A tryptophan on a helix, with a glutamate and a threonine about a turn away, is the landmark of this site on an amidohydrolase from Mycobacteriaceae. The binder is a nanobody, numbered sequentially along its chain rather than by an antibody scheme. Every structure and outcome here is a computational prediction, and nothing has been measured.

Target: MTVGIGLAGVHVLRGRDEGDSFQQGYELGRRVVHLVEDGTSPQTACETMVWADQIGRGARYSRAEVQARTAGCLEAVSDVTER

Starting nanobody: DVQLVESGGGLVQAGGSLRLSCAASGFTVSSAIMYWGRQAPGKGREWVSGIGPDGSIKAYASSVKGRFTISRDNAKNTLYLQMNNLKPEDTALYYCVKVVSPEEPLIYGPDASDYWGQGTQVTVSS

Predicted complex (target, then binder):
């Protein structure tokens, strides 16, 4: 992650934290495990929750941020459902 | 092809209620993420509420949470937005939207890849 390493202004780089996006997606994944256990595919559950998070926050995520959040969500679902 | 037709808008006094309908054709509403967006005069479009394919994930903008309820009727292939305790700031053109790619950021505007209806006007008088 190159965002916020001190070479560019913090305000310029705030919206580009893919690493932070992955962790936020991971937290979302814990919220959808029950849907996956009930038969919803992990991909569908995670895509829907990331999209719902945008609405709830009033946010507009970049394509990279959506992808990172979805990946984090999928990782969390995998971690929980494989146990 | 995909077509979305909104109805149910109108003029209502503050504190009143309206139910918006979006009749869909060309796809099954339970196969896609669907949402309601709105655009107030002189302002940009905003997301209002959305519902995921299985219906258990619903989202609401903070400005409408507790007052608006999204739902759908799969047999009628129709999406609904129940709007209670309406306020003048809810005055807007309301759009029904079918999401094409949930991995892409949602975009407000006619050049988005999502499918959009023509909208239904809601006007809330004080």
């Amino acid at each position: 992650m190159t965002v916020g390493i001190g070479l560019a202004g913090v305000h310029v780089l705030r919206g580009r934290d893919e690493g932070d996006s992955f962790q936020q997606g991971y937290e979302l994944g814990r919220r959808v495990v029950h849907l996956v256990e009930d038969g919803t595919s992990p991909q569908t559950a995670c895509e829907t929750m990331v999209w719902a998070d945008q609405i709830g926050r009033g946010a507009r995520y970049s394509r990279a941020e959506v992808q990172a959040r979805t990946a984090g969500c999928l990782e969390a679902v995998s971690d929980v459902t494989e146990r | 092809d995909v077509q979305l037709v909104e109805s149910g808008g109108g003029l209502v006094q503050a504190g009143g209620s309206l139910r918006l309908s979006c009749a869909a054709s060309g796809f099954t509403v339970s196969s896609a993420i669907m949402y309601w967006g709105r655009q107030a005069p002189g302002k940009g479009r905003e997301w209002v509420s959305g519902i995921g394919p299985d219906g258990s994930i619903k989202a609401y903008a903070s400005s409408v949470k507790g007052r608006f309820t999204i739902s759908r009727d799969n047999a009628k292939n129709t999406l609904y937005l129940q709007m209670n305790n309406l306020k003048p700031e809810d005055t807007a053109l309301y759009y029904c939207v079918k999401v094409v790619s949930p991995e892409e950021p949602l975009i407000y505007g006619p050049d988005a890849s999502d499918y959009w209806g023509q909208g239904t006007q809601v006007t809330v008088s004080s």

At the start, the binder's Ile33, Tyr35 and Leu106 gather around that tryptophan, the target's Trp51. Each step alters the incumbent, the best design so far. Swaps are always in the binder, and the residues they touch are the target's.

The first step combines Asp54Gly, Glu104Asp and Ser113Ala. Asp54 grazes Leu35 and Thr40, Glu104 forms a salt bridge with Arg63, and Ser113 has no steady partner. The variant is expected to be a weaker binder, and it has no reliable pose. The shorter aspartate may reach Arg63 less well, but any of the swaps could be responsible.

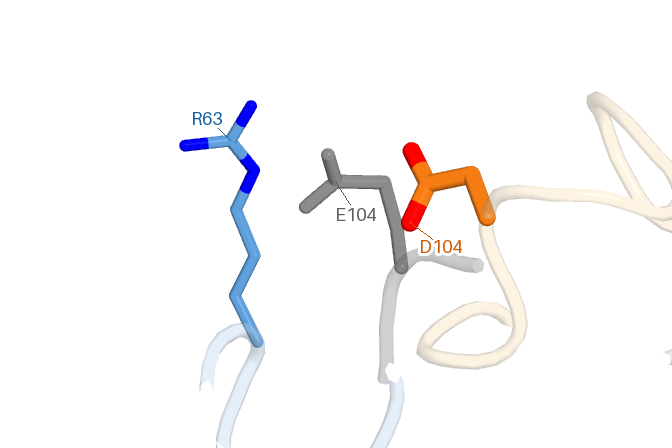
Glu104Asp beside the target's Arg63, with the old side chain gray, the new one orange and the target blue. These views use one predicted model apiece and draw its polar contacts as dashes; the text counts only contacts that most of the models share.

Gly50Ser adds a side chain in CDR2, where glycine only brushes Trp51 and Ile55. A weaker binder is expected, with no dependable placement. There may be little room here even for serine.

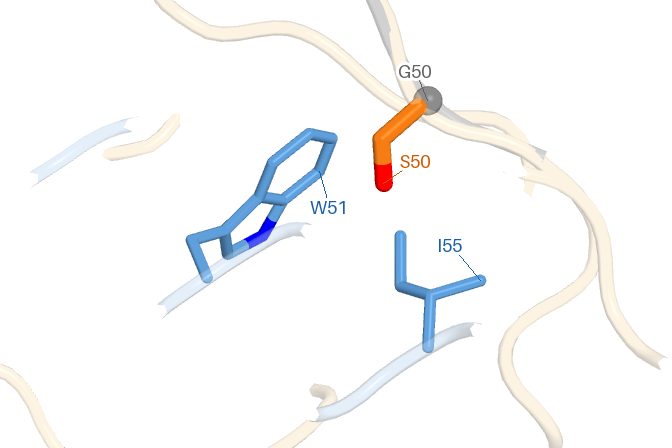
Gly50Ser near the target's Trp51 and Ile55.

Next come Ile33Arg, Asp54Gly and Glu103Trp. Ile33 rests against Thr48 and Trp51, Asp54 skims the surface, and Glu103 lies near another negative charge, Glu47. This design is expected to be a much stronger binder and becomes the incumbent. Arg33 keeps isoleucine's partners, Trp103 settles against Arg63 and Gln67, and Gly54 makes no steady contact. The binder's Val99 gains contact with Trp51 while its Leu106 loses it. Trading charge repulsion for a broad aromatic surface plausibly helps, though no swap is isolated.

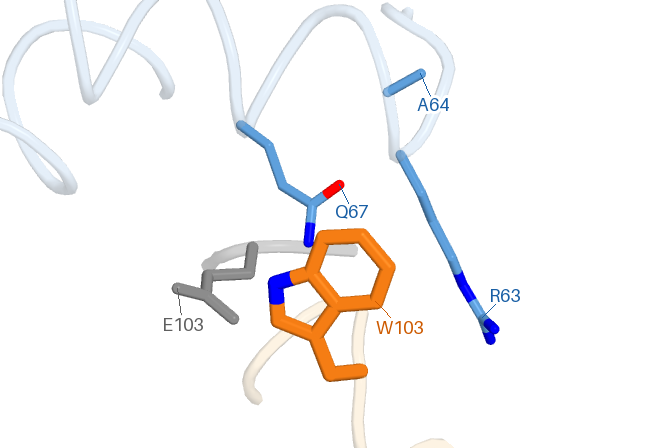
Glu103Trp with the target's Arg63, Ala64 and Gln67.

Pro102Ile replaces a CDR3 proline that now has no steady contact. The result is expected to be a stronger binder, and it is kept. Ile102 lies against Glu47 and Trp51, so its branched, greasy side chain probably fills space that proline left open.

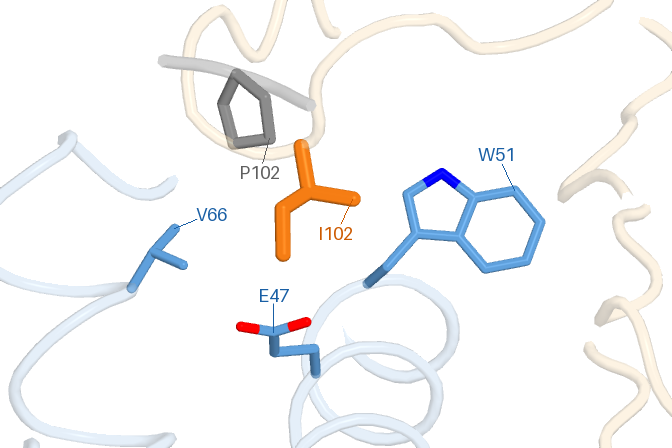
Pro102Ile with the target's Glu47, Trp51 and Val66.

In this incumbent, Arg33 forms a salt bridge with Glu47, hydrogen-bonds to Thr48 and leans on Thr48 and Trp51. Tyr35 also presses on Trp51, which the binder's Ile51 merely grazes. With Arg33Ser, Tyr35Phe and Ile51Leu, the nanobody is expected to be a much weaker binder. No convincing pose emerges. Serine lacks arginine's reach and charge, making it a suspect.

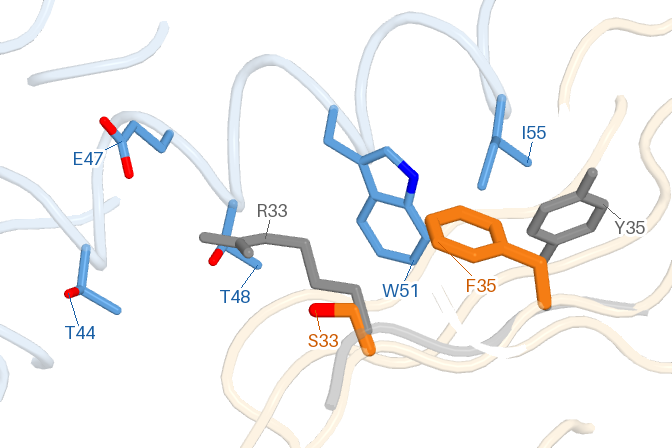
Arg33Ser and Tyr35Phe near the target's Glu47, Thr48 and Trp51.

Gly50Phe puts a ring where glycine lightly touches Trp51 and Ile55. A much weaker binder is expected. Phe50 does contact Thr48, Trp51, Ala52 and Ile55, but the binder's Ile102 loses Trp51. Together with the serine result, this suggests that a side chain here crowds the fit, even when it adds contacts.

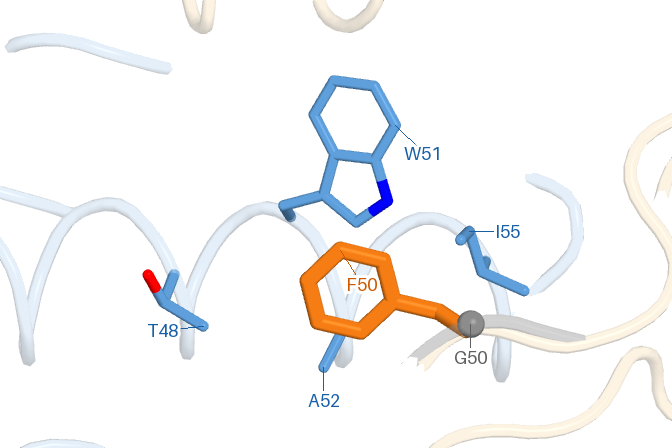
Gly50Phe with the target's Thr48, Trp51, Ala52 and Ile55.

Pro105Ala changes a CDR3 residue that just brushes Tyr61. The variant is expected to be a much weaker binder. Ala105 has no steady partner, Arg33 loses its salt bridge and hydrogen bond, and Ile102 comes off Trp51. Such distant effects suggest that, in this sequence, proline helps set the loop's shape.

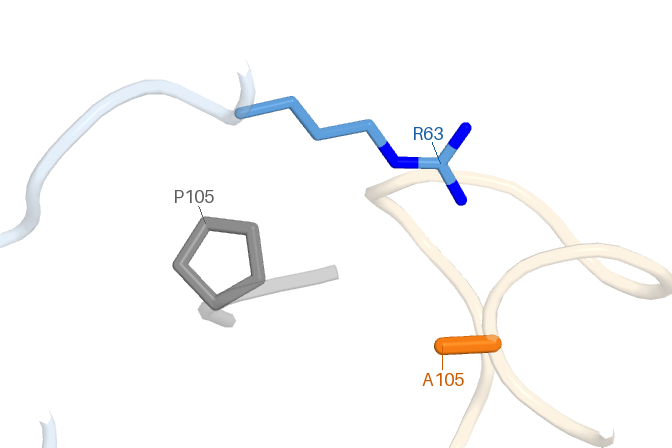
Pro105Ala near the target's Arg63.

The following step makes Arg33Lys, Ala59Trp and Ile107Glu. Arg33 engages Glu47, Thr48 and Trp51, Ala59 nestles against Ala52 and Ile55, and Ile107 skims Arg60. A much weaker binder is expected, and the model cannot place it with confidence. Tryptophan may be too large for alanine's niche, and lysine keeps arginine's charge without its flat, hydrogen-bonding head.

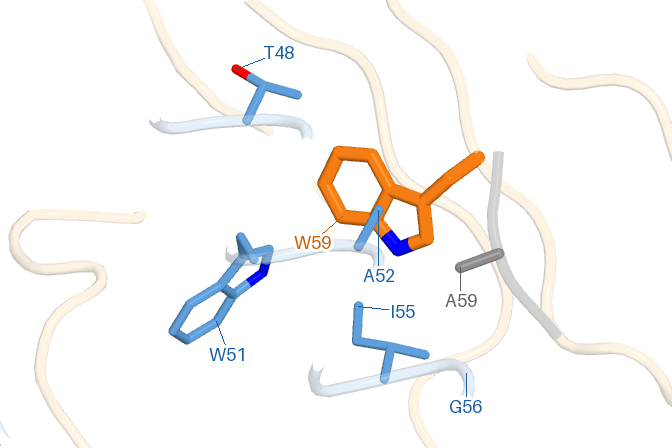
Ala59Trp with the target's Trp51, Ala52 and Ile55.

Tyr35Leu, Ile57Thr and Glu104Lys alter the residues that respectively meet Trp51, cover the patch of Leu35, Thr48 and Met49, and pair with Arg63. This combination is expected to be a much weaker binder, with no trustworthy pose. Each swap could hurt: an aromatic ring goes, a greasy contact turns more polar, and a positive charge may face arginine.

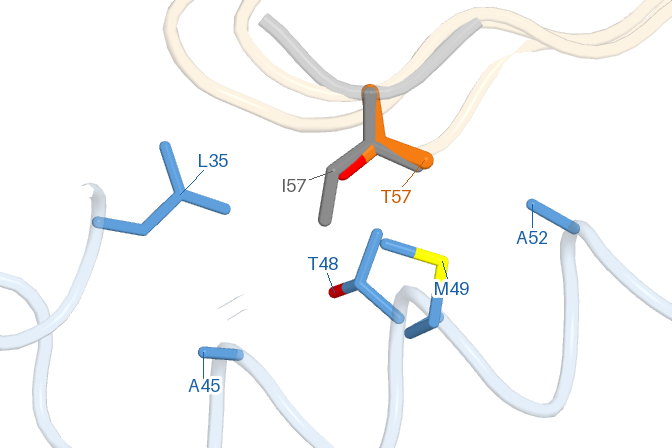
Ile57Thr with the target's Leu35, Thr48 and Met49.

Then come Arg33Val, Trp103Glu and Tyr108Leu. Arg33 holds Glu47, Thr48 and Trp51, Trp103 spreads across Glu47, Arg63, Val66 and Gln67, and Tyr108 grazes Arg60. The expectation is a much weaker binder. Its placement is uncertain, but removing arginine while returning an acid near Glu47 probably makes a poor charge match.

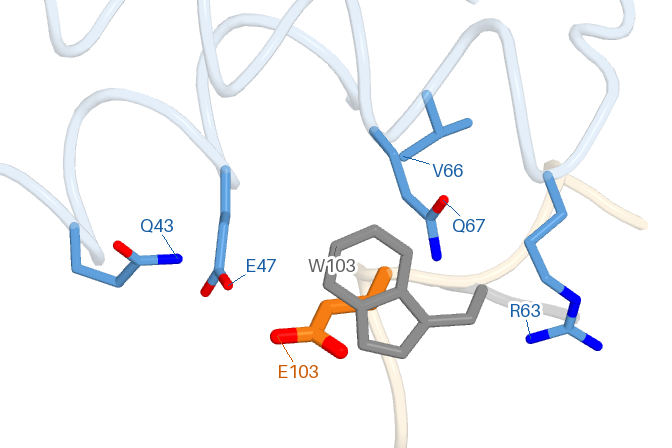
Trp103Glu with the target's Glu47, Arg63, Val66 and Gln67.

Arg33Ile and Ile102Pro restore starting residues at two positions touching Glu47 and Trp51, while Tyr108Gly removes the ring beside Arg60. This is expected to be a much weaker binder, without a settled pose. That fits the earlier gain from Ile102, though the other swaps may contribute.

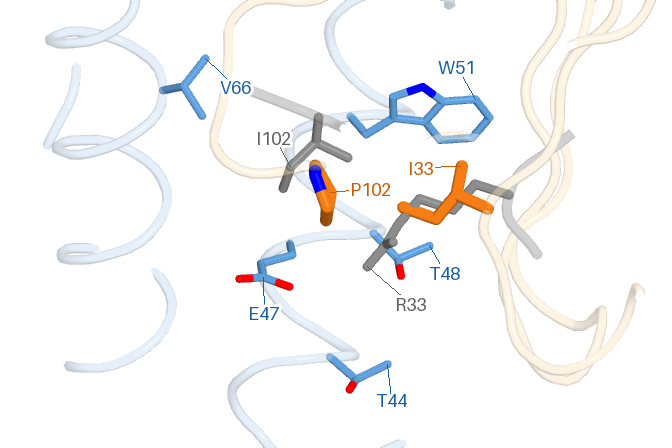
Arg33Ile and Ile102Pro near the target's Glu47, Thr48 and Trp51.

Tyr35Ile and Val99Met change two neighbors of Trp51, and Glu104Asp shortens the partner of Arg63. A much weaker binder is expected. Ile35 still meets Trp51, but Met99 and Ile102 do not, and Asp104 makes no salt bridge. The packing around the tryptophan seems sensitive to shape as well as greasiness.

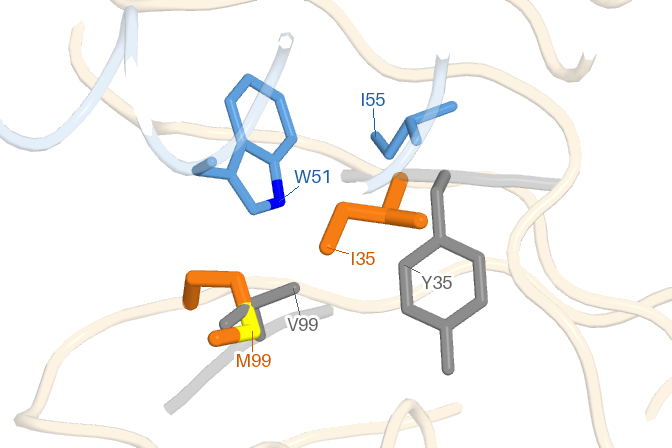
Tyr35Ile and Val99Met with the target's Trp51 and Ile55.

Ser101Asn, Pro105Ala and Ser113Pro all fall in CDR3, where neither serine has a steady partner and Pro105 brushes Tyr61. The design is expected to be a stronger binder and takes over as incumbent. Asn101 and Pro113 make no steady contact, and Ala105 only grazes Trp51. Yet the binder's Leu106 now packs against Val50 and Val66 and hydrogen-bonds through its backbone to Gln54. Meanwhile Glu104 gives up its salt bridge, and Arg33 its packing on Thr48. Since Pro105Ala alone fared badly, its companions probably help the loop find a different fit.

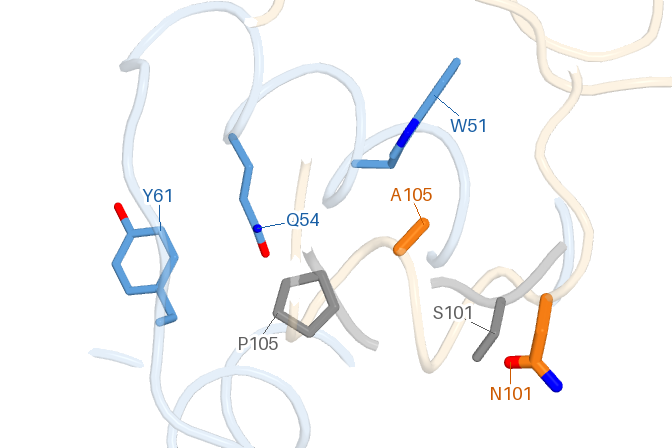
Pro105Ala and Ser101Asn with the target's Trp51, Gln54 and Tyr61.

Ser30Gly, Lys58Ile and Val100Thr replace residues with no steady target contact. The variant is expected to be about as strong a binder, so the incumbent stays. The new residues also lack partners, and the binder's Trp47 loses its contact with Gly58 at little apparent cost.

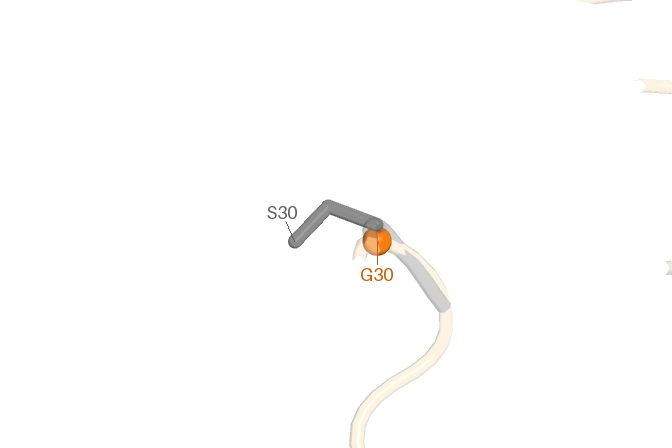
Ser30Gly, with no target residue close enough to draw.

Ile57Pro changes the CDR2 residue covering Leu35, Thr48 and Met49. A weaker binder is expected. Pro57 keeps Thr48 and Met49 and adds Ala52, while Arg33 regains its packing on Thr48. However, both position 57 and the binder's Ser56 lose Leu35, suggesting that isoleucine's reach toward that leucine matters.

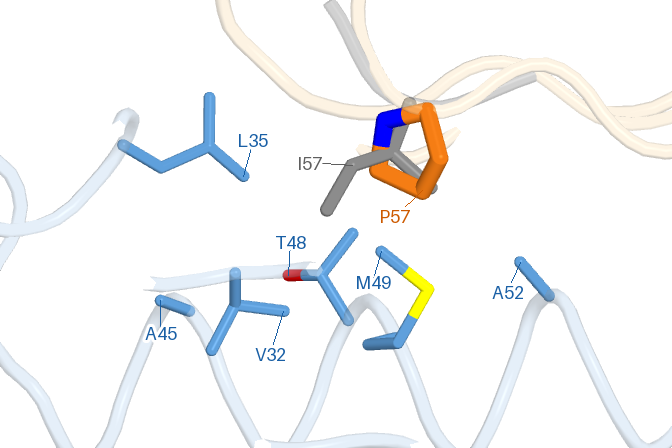
Ile57Pro with the target's Leu35, Thr48, Met49 and Ala52.

Arg33Val, Ile57Asn and Trp103Glu replace the partners of Glu47, of the Leu35 patch, and of Val66 and Gln67, respectively. The result is expected to be a much weaker binder, and no firm pose is found. Likely costs include the missing salt bridge and polar groups on greasy surfaces, but they cannot be separated.

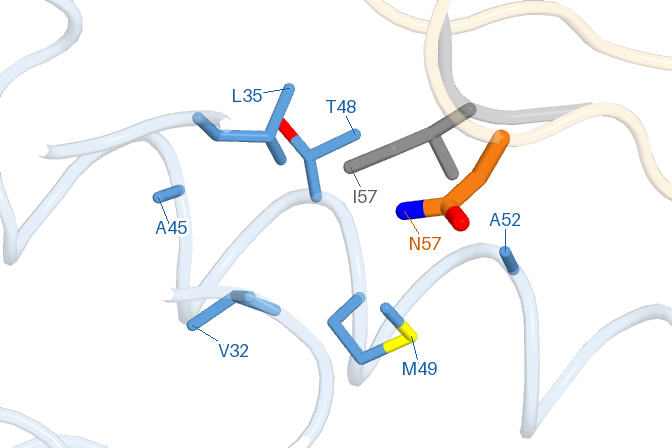
Ile57Asn with the target's Leu35, Thr48 and Met49.

Glu104Asp now comes alone, with Glu104 no longer holding any steady contact. The design is expected to be an equally strong binder, more or less, and the incumbent remains. Asp104 has no partner either, so length probably matters little in this arrangement of the loop.

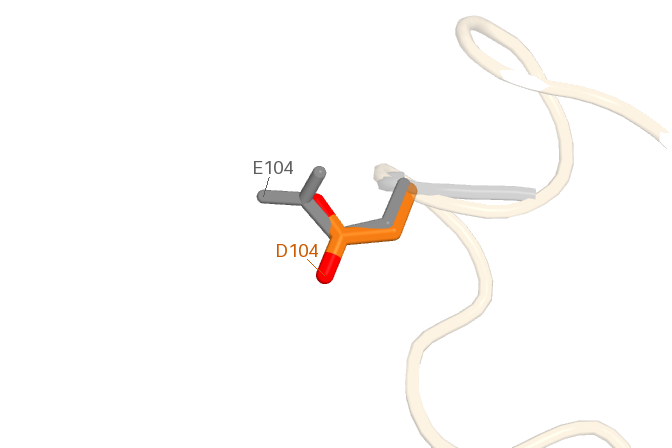
Glu104Asp, with no target residue near enough to show.

Ser30Gly alone trims a CDR1 residue with no steady partner. It is expected to be neither a stronger nor a weaker binder, and it is not kept. Gly30 likewise stays clear of the target.

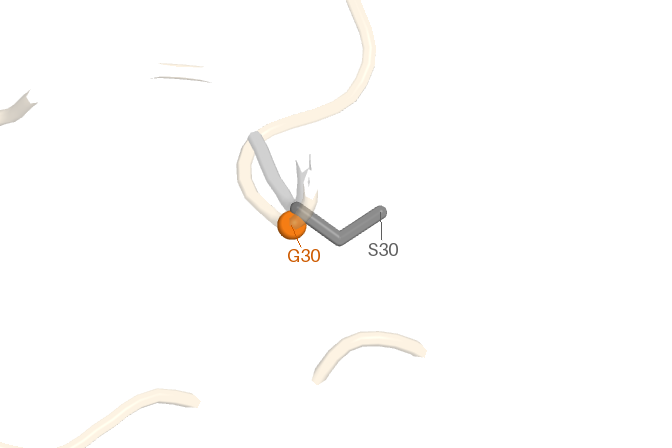
Ser30Gly, with no target residue in drawing range.

The best design overall carries Ile33Arg, Asp54Gly, Ser101Asn, Pro102Ile, Glu103Trp, Pro105Ala and Ser113Pro. It is expected to be a much stronger binder than the starting nanobody, and its interface is predicted with confidence.

Final nanobody: DVQLVESGGGLVQAGGSLRLSCAASGFTVSSARMYWGRQAPGKGREWVSGIGPGGSIKAYASSVKGRFTISRDNAKNTLYLQMNNLKPEDTALYYCVKVVNIWEALIYGPDAPDYWGQGTQVTVSS

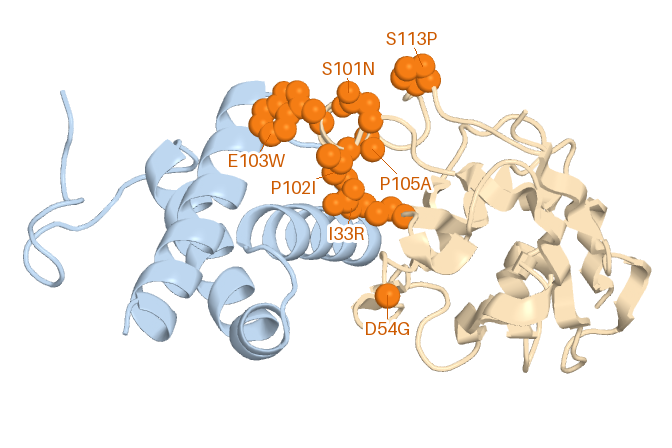
The final complex, with the target pale blue, the binder pale orange and the changed side chains as orange spheres.

The predictions favor enclosing the target's Trp51 with the binder's Arg33, Tyr35, Val99, Ile102 and Leu106. Arginine suits position 33, apparently because it also pairs with Glu47 and hydrogen-bonds to Thr48. The favored binder has a branched hydrophobe at 57 for the target's Leu35 and Met49, a small residue at 59 for Ala52 and Ile55, and a large aromatic at 103 for Val66 and Gln67. Its framework Trp47 covers the target's Gln54, Ile55 and Gly58. Its Ile107 rests on the target's Arg63, while Tyr108 and Asp111 hold Arg60 by a backbone hydrogen bond and a salt bridge.

The predictions argue against a side chain at binder position 50, proline at 57 and, less directly, an acid near the target's Glu47. They also favor judging CDR3 swaps in context, since alanine at 105 does badly alone yet belongs to the best design.